# RelE/ParE family toxin (Desulfovibrionales): nanobody interface notes

Glu37 is the residue to know first at this site. It sits on a target helix beside two more acids, Asp34 and Glu41, yet Phe24, Leu40 and Val44 put greasy surface within reach of the same binder loops. The target is a RelE/ParE family toxin from Desulfovibrionales, the toxic half of a type II toxin-antitoxin pair. Away from the acids, the site runs past basic Arg47 and Lys51 to a strand edge made of Ala9, Val10, Gly11, Glu91 and Tyr93.

The binder is a nanobody. In the starting model, Leu27 of its first loop (CDR1) lies against the strand edge, and Glu28 pairs with Lys51. Phe30 covers Phe12, Glu17 and Leu20. In CDR2, Trp53 rests on Arg21 and Leu40, while Ser54 hydrogen-bonds to Glu37. In CDR3, Arg101 and Ala102 meet Glu41 and Leu40.

Structures and outcomes here are all computed, not measured: a structure prediction model scores the interface of each variant, and the changes in binding are read from that score. Residues are numbered sequentially along each chain, not by an antibody scheme.

Target sequence: MAGDDAAWAVGFTRRAEEDLRGIFAFLSENDGPDIAEAILEKFVRARDSLKELPDRGRIPPELQRVNILSYREIQVAPYRVIYQVNKAAREVYIHVVADGRRNFTELLRERLLMPPVSG

Starting binder sequence: QVQLQESGGGLEQAGDSLRLSCAASGLESFPLAMGWFRQAPGKEREFVAYISWSGSSTYYTNSVKGRFTISRDNAKNTVYLQMNSLKPEDTAVYYCARGRRARSSTSESGYDYWGQGTQVTVSS

Computed backbone of the complex, before any changes:
């Protein structure tokens, strides 16, 4: 029986794209373009893994602590990749990519829990 | 899910120039390499050029080096192929393709989404 390959679509939000551009620029400047490209390839592989196993990531402890269970994370050391699964659409959205040594309690609150404020 | 739409094909004379565009849309258009392939009548589809996501790495098949230039505008999610000094041998359907990686490959297996193609015809 030929099964339908219902692979998940995985993308980056615009803010997460900005995260990756910033990481790439920083690594290119400080470690050189070869290292920056190698890290970028790891992010592509990590994204591809979510097409296979969208639920593989754990719930970020910072969000679990406040009973927000709708986000997951995987790691591309030293970076944390925060994403959300939309099962109805079979889509995964990567919302945050940031150095795991940062204060994620504050970062995730600002990025995920505070709506855009229009003036 | 990625949708690729080529444009800019047409009929040109040898020695003329033509610029192809490939607009990418959809959830998975970022951050991946892009390539151009072409297929002449009765021949296998062949690699023409690729560009990495960052734009820092480009590569061309030997028959187009020095004549064709691949570039990209990531703000518009668009890749271009500038084709100068066209020859009748460049006559083909040109396909835009999205790479599976941020760096790319000269092999078709390195690409997982393809456009419908745009015809380029070069008369002598």

Each candidate below is compared with the parent, meaning the best design so far.

## Ser54→Gly and Ala102→Val

This candidate edits CDR2 and CDR3 together, and it is computed to be favorable, so both edits enter the parent. Ser54 touches Phe24 and hydrogen-bonds to Glu37; Gly54 only grazes them. Ala102 rests on Leu40, and Val102 reaches Glu37 and Glu41 as well, keeping its backbone hydrogen bond to Glu41. Valine's larger nonpolar side chain may outweigh what the serine gives up, though the pair does not separate the two effects.

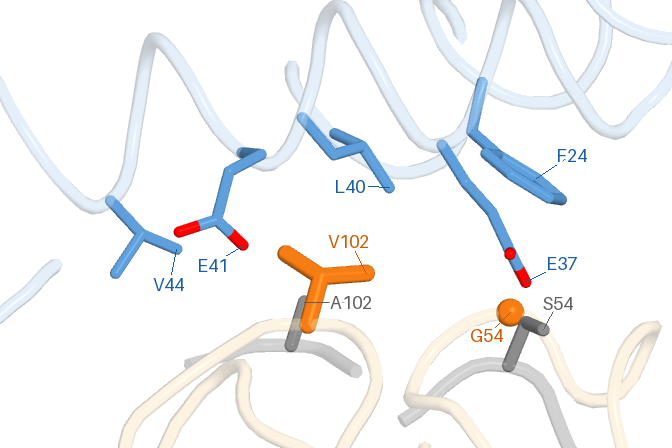
Close-up of Ser54→Gly and Ala102→Val, with the old side chains in gray, the new ones in orange and target residues Phe24, Glu37, Leu40, Glu41 and Val44 in blue. Only one of the repeated predictions is pictured each time, with dashes for its possible hydrogen bonds; a bond that most other predictions lack is treated as absent in the text.

## Ser57→Leu and Arg101→Gln

With Ser57→Leu in CDR2 and Arg101→Gln in CDR3, the candidate comes out behind in the prediction, and the parent stands. Ser57 merely brushes Glu37, and Leu57 has no steady target contact. Arg101 forms a salt bridge with Glu41 but also sits near the like charge of Arg45; Gln101 still lies against Glu41, without the charge. One tentative reading is that leucine adds a nonpolar side chain that finds no partner. How much the lost charge matters remains open.

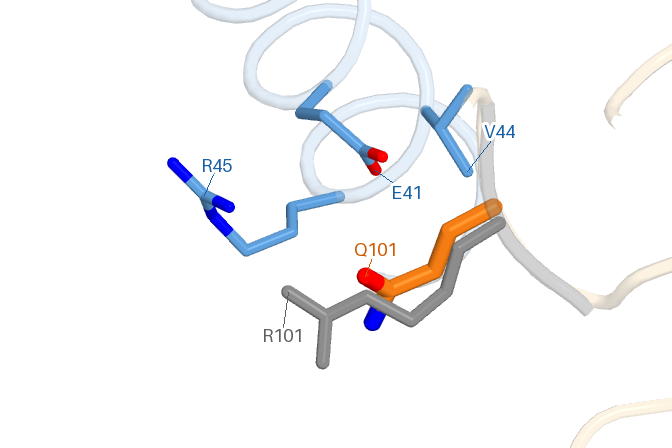
Close-up of Arg101→Gln, with target residues Glu41, Val44 and Arg45.

## Thr106→Ser

This single CDR3 edit is superior by the score, and Ser106 joins the parent. Neither threonine nor serine has a steady contact with the target. The swap keeps the hydroxyl and removes a methyl group, but the contacts do not explain the predicted gain.

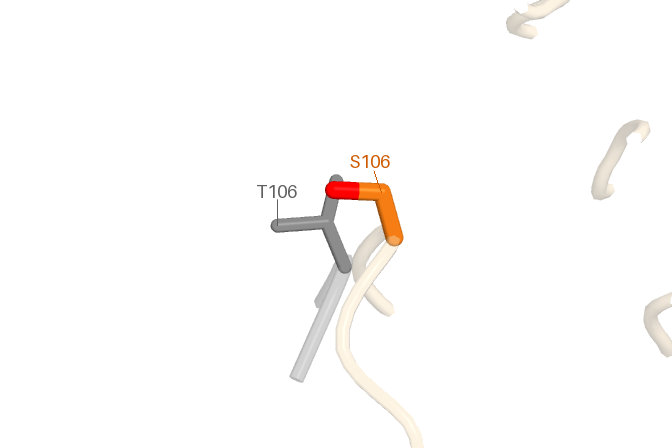
Close-up of Thr106→Ser, with no target residue close enough to be drawn.

## Glu28→Val and Ser57→Arg

Changing Glu28 to valine in CDR1 and Ser57 to arginine in CDR2 is predicted to impair binding; neither edit is kept. Glu28 touches Ala9, hydrogen-bonds to the backbone of Val10 and forms a salt bridge with Lys51. Val28 holds none of these. Arg57 does gain a salt bridge with Asp34, and Phe30 newly reaches Phe43 and Val44. The likeliest cost is the charge at position 28, since valine cannot pair with Lys51.

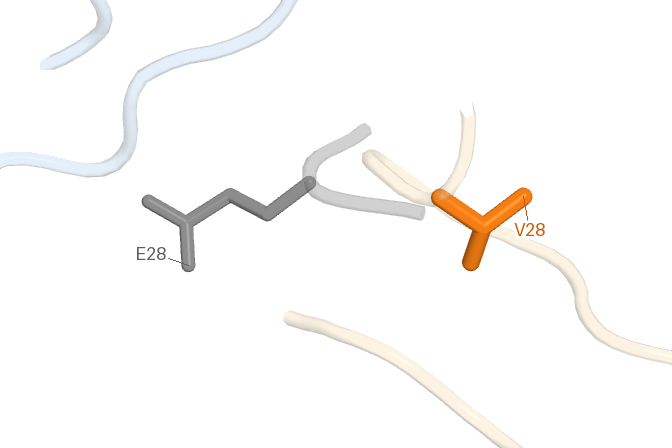
Close-up of Glu28→Val, with the old binder laid onto the new pose and no target residue close enough to be drawn.

## Ser105→Gly and Gly110→Glu

These two CDR3 edits are predicted to boost binding, and the parent takes up both. Neither position has a steady target contact before or after, so the new negative charge at Glu110 has no visible partner on the toxin. The contacts leave this result unexplained, and nothing shows which edit matters more.

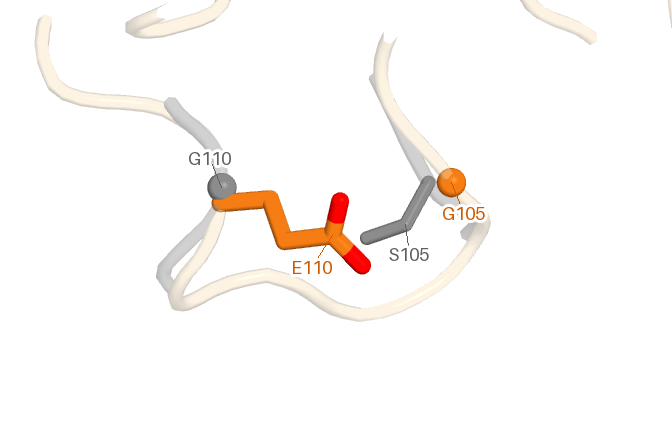
Close-up of Ser105→Gly and Gly110→Glu, with no target residue close enough to be drawn.

## Phe30→Met and Gly54→Ser

Here Phe30 in CDR1 becomes methionine and Gly54 in CDR2 returns to serine. The candidate is inferior by the score, and the parent is unchanged. Phe30 covers Phe12, Glu17 and Leu20, whereas Met30 keeps only Glu17. Ser54 regains Phe24 and a side-chain hydrogen bond to Glu37, but nearby Trp53 loses Phe24 and Ser56 loses Pro33. Losing the aromatic ring beside Phe12 and Leu20 is a plausible cause, though Ser54 may contribute.

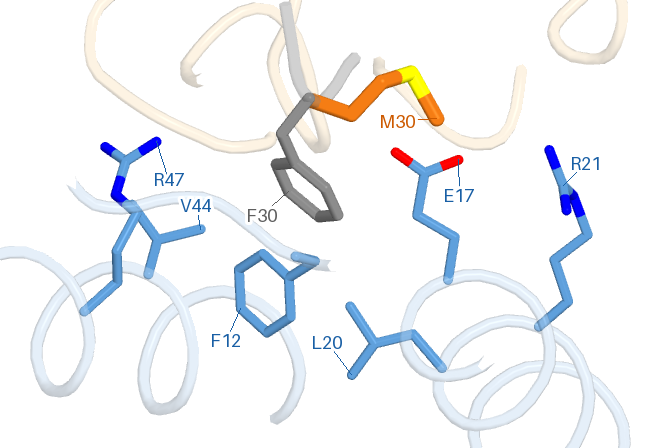
Close-up of Phe30→Met, with target residues Phe12, Glu17, Leu20, Arg21, Val44 and Arg47.

## Leu27→Met, Arg98→Leu and Arg101→Gly

One CDR1 edit and two CDR3 edits make up this candidate, which comes out ahead in the prediction. All three carry forward. Met27 keeps Leu27's contacts with Ala9, Gly11, Glu91 and Tyr93 and adds Val10. Position 98 has no steady contact either way. Arg101 gives up salt bridges with Glu41 and Asp48, along with its closeness to Arg45, and Gly101 only skims Glu41 and Val44. Methionine's long, nonpolar side chain may suit the strand edge, but the three effects are not separated.

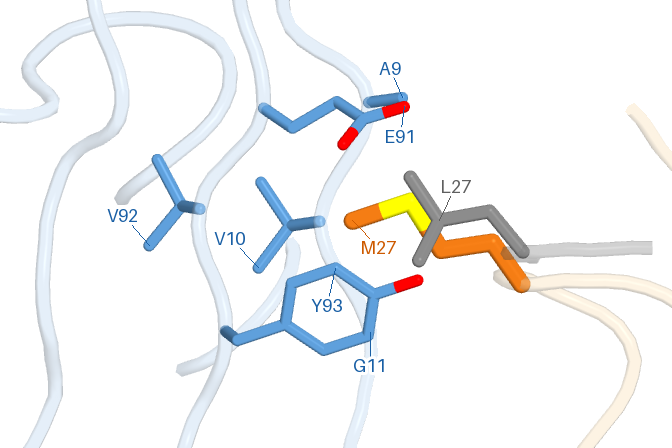
Close-up of Leu27→Met, with target residues Ala9, Val10, Gly11, Glu91, Val92 and Tyr93.

## Ser29→Val and Pro31→Leu

Both edits are in CDR1, and together they are predicted to improve binding, so the parent now carries Val29 and Leu31. Position 29 has no steady target contact before or after. Pro31 and Leu31 both lie against Leu40 and Val44, while Phe30 loses a backbone hydrogen bond to Arg47. The contact pattern hardly explains the gain; leucine's larger nonpolar side chain may simply suit its greasy neighbors better.

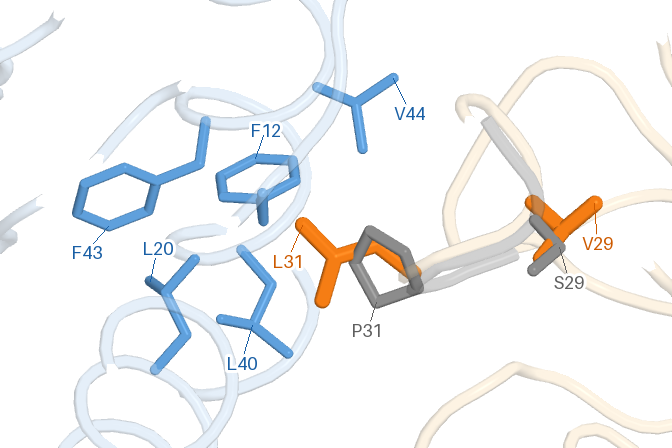
Close-up of Ser29→Val and Pro31→Leu, with target residues Phe12, Leu20, Leu40, Phe43 and Val44.

## Met27→Thr, Phe30→Trp and Arg103→Tyr

This candidate changes two CDR1 residues and one in CDR3. It is computed to be far less favorable, and the parent stays. The model does not settle on a reliable arrangement, so no new contacts can be read. In the parent, Met27 lines the strand edge, Phe30 covers Phe12, Glu17 and Leu20, and Arg103 forms salt bridges with Asp34 and Glu37. Tyrosine lacks the positive charge for those acids, which may be part of the problem, but the edits cannot be told apart.

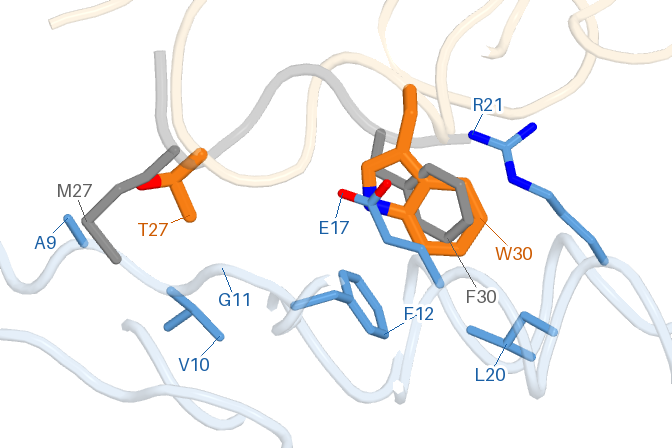
Close-up of Phe30→Trp and Met27→Thr, laid onto the earlier design's pose, with target residues Ala9, Val10, Gly11, Phe12, Glu17, Leu20 and Arg21.

## Leu31→Val, Ser56→Val and Gly101→Arg

With one edit in each loop, this candidate is predicted to diminish binding greatly, and none of it is kept. Again the predicted placement is too uncertain to give contacts. The parent's Leu31 meets Leu40 and Val44, its Ser56 touches Pro33 and hydrogen-bonds to Glu37 through both backbone and side chain, and its Gly101 scarcely meets the target. Valine at 56 cannot replace the serine's side-chain hydrogen bond, a possible reason among three joined edits.

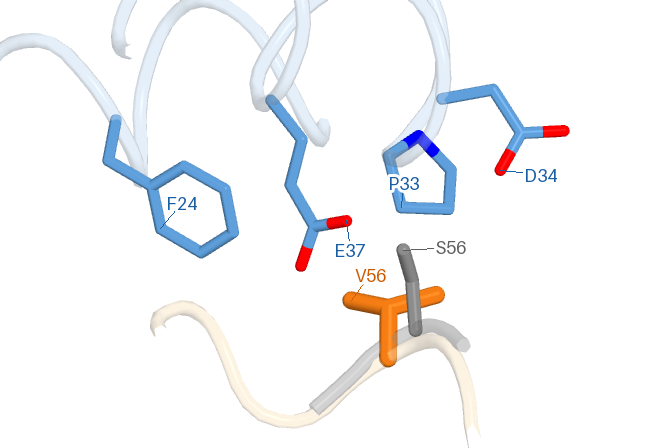
Close-up of Ser56→Val, laid onto the earlier design's pose, with target residues Phe24, Pro33, Asp34 and Glu37.

## Leu31→Pro and Gly54→Ser

Both edits restore residues of the starting design, and the candidate is computed to be unfavorable, leaving the parent in place. Pro31 still meets Leu40 and Val44. Ser54 adds Phe24 and a side-chain hydrogen bond to Glu37 while keeping its backbone one. Meanwhile Gly55 and Ser56 lose their backbone hydrogen bonds to Glu37, and Glu28 loses Ala9. The serine's added polar contact may not repay those losses, though proline could also contribute.

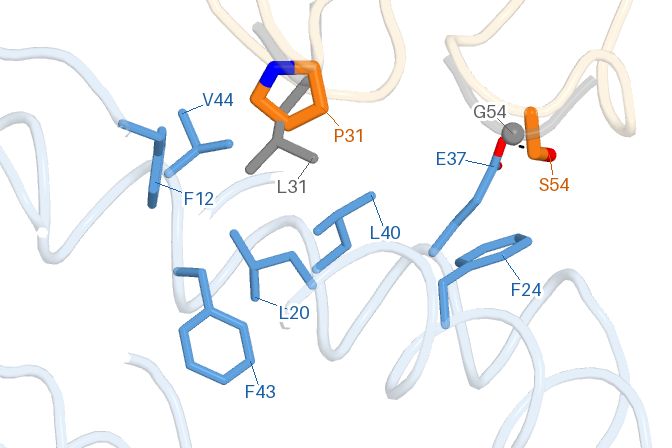
Close-up of Leu31→Pro and Gly54→Ser, with target residues Phe12, Leu20, Phe24, Glu37, Leu40, Phe43 and Val44.

## Met27→Leu, Gly54→Ser and Gly101→Arg

All three edits again bring back starting residues, one per loop. By the score the candidate is far inferior, and the parent is kept. No dependable placement emerges, so the lost contacts cannot be traced. Leucine at 27 and arginine at 101 both belong to earlier parents, which suggests that a residue's value depends on its surroundings. Beyond that, the result has no clear explanation.

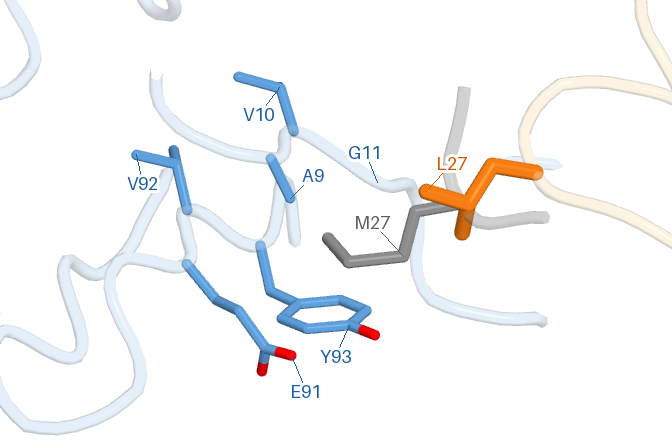
Close-up of Met27→Leu, with target residues Ala9, Val10, Gly11, Glu91, Val92 and Tyr93.

## Met27→Asn and Val102→Tyr

This pair, in CDR1 and CDR3, falls far behind in the prediction, and the parent remains. The binder's position is once more unreliable. In the parent, Met27 spans the strand edge, while Val102 touches Glu37, Leu40 and Glu41 and hydrogen-bonds to Glu41 through its backbone. Asparagine's polar side chain seems a poor match for the nonpolar part of that edge, but the larger Tyr102 may share the blame.

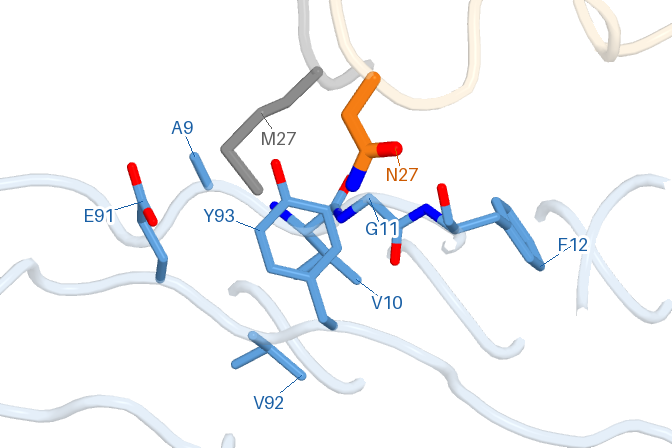
Close-up of Met27→Asn, laid onto the earlier design's pose, with target residues Ala9, Val10, Gly11, Phe12, Glu91, Val92 and Tyr93.

## Met27→Phe and Arg103→Leu

Putting phenylalanine at 27 and leucine at 103 is predicted to impair binding severely, so neither edit is adopted. Phe27 keeps every strand-edge contact of Met27. Leu103 loses the salt bridges to Asp34 and Glu37 and gains only a backbone hydrogen bond to Glu41. Leu31 also loses Leu40, and Leu32 loses Val44. The missing positive charge at 103 is the more likely cause, though phenylalanine is not cleared.

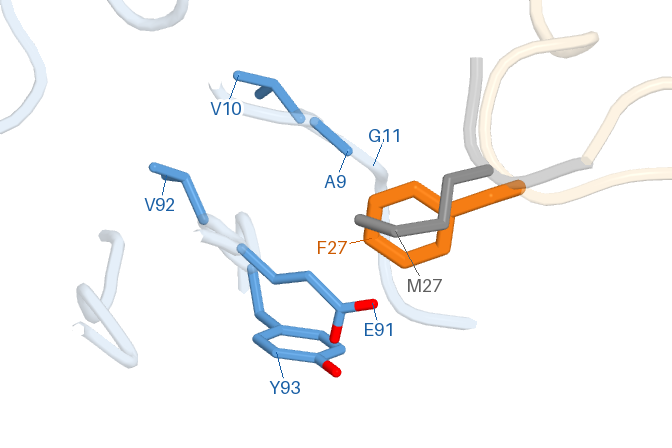
Close-up of Met27→Phe, with target residues Ala9, Val10, Gly11, Glu91, Val92 and Tyr93.

## Met27→Tyr and Ser56→Pro

The candidate with tyrosine at 27 and proline at 56 is computed to be far weaker, and the parent stands. Tyr27 keeps most of the strand edge but loses Gly11. Pro56 touches Pro33 and Glu37, yet both of Ser56's hydrogen bonds to Glu37 are gone; Ser57 gains one there. Glu28 also loses Ala9 and its hydrogen bond to the Val10 backbone. Proline's lack of a polar side chain at Glu37 may explain part of the drop.

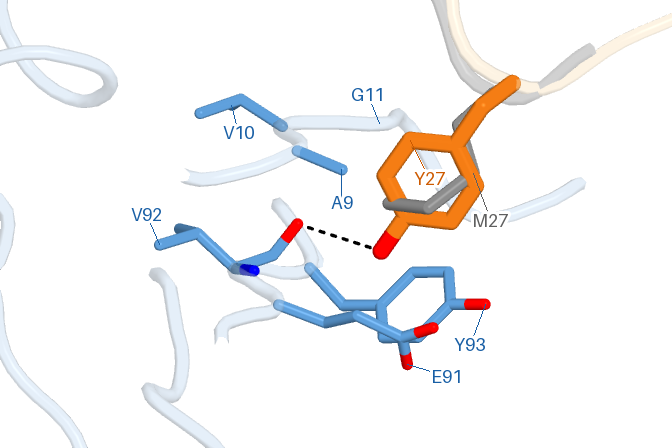
Close-up of Met27→Tyr, with target residues Ala9, Val10, Gly11, Glu91, Val92 and Tyr93.

## The best design

The overall best is the parent formed when Val29 and Leu31 were added. It is predicted to bind far better than the starting design, and its modelled interface is confident.

Final binder sequence: QVQLQESGGGLEQAGDSLRLSCAASGMEVFLLAMGWFRQAPGKEREFVAYISWGGSSTYYTNSVKGRFTISRDNAKNTVYLQMNSLKPEDTAVYYCALGRGVRSGSSESEYDYWGQGTQVTVSS

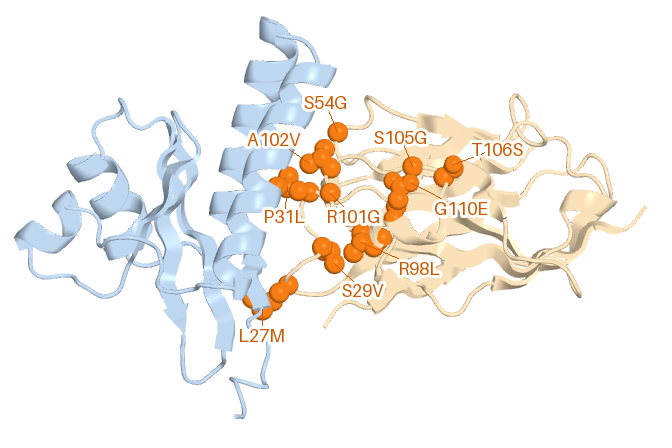
The whole final complex, with the target in pale blue, the binder in pale orange and the side chains that differ from the start as orange spheres.

## What this target wants from a binder

The predictions favor a nonpolar CDR1 with one acid in it. Methionine at 27 suits the strand edge; every replacement tried there scores far worse, though always alongside other edits. Glu28 answers Lys51, and valine is a poor substitute. Phe30 covers Phe12 and Leu20, with methionine and tryptophan both appearing only in losing combinations. Leucine at 31 suits Leu40 and Val44 better than proline or valine, again with doubt from companion edits.

Around Glu37, the predictions favor small CDR2 residues and hydrogen bonds. Gly54 looks better than serine despite serine's extra contacts, and Ser56 is best left polar. Leucine and arginine at 57 bring no predicted benefit. Trp53, never edited, bridges Arg21, Phe24 and Leu40.

In CDR3, valine at 102 fits beside Leu40, while Arg103 supplies the positive charge that Asp34 and Glu37 call for. At 101, glycine appears in the best design, and arginine's return coincides with large predicted losses. What to avoid, then, is polar side chains at 27, loss of charge at 28 or 103, and loss of Ser56's hydrogen bonds. The gains at positions without target contact are a reminder that contacts alone do not account for every prediction.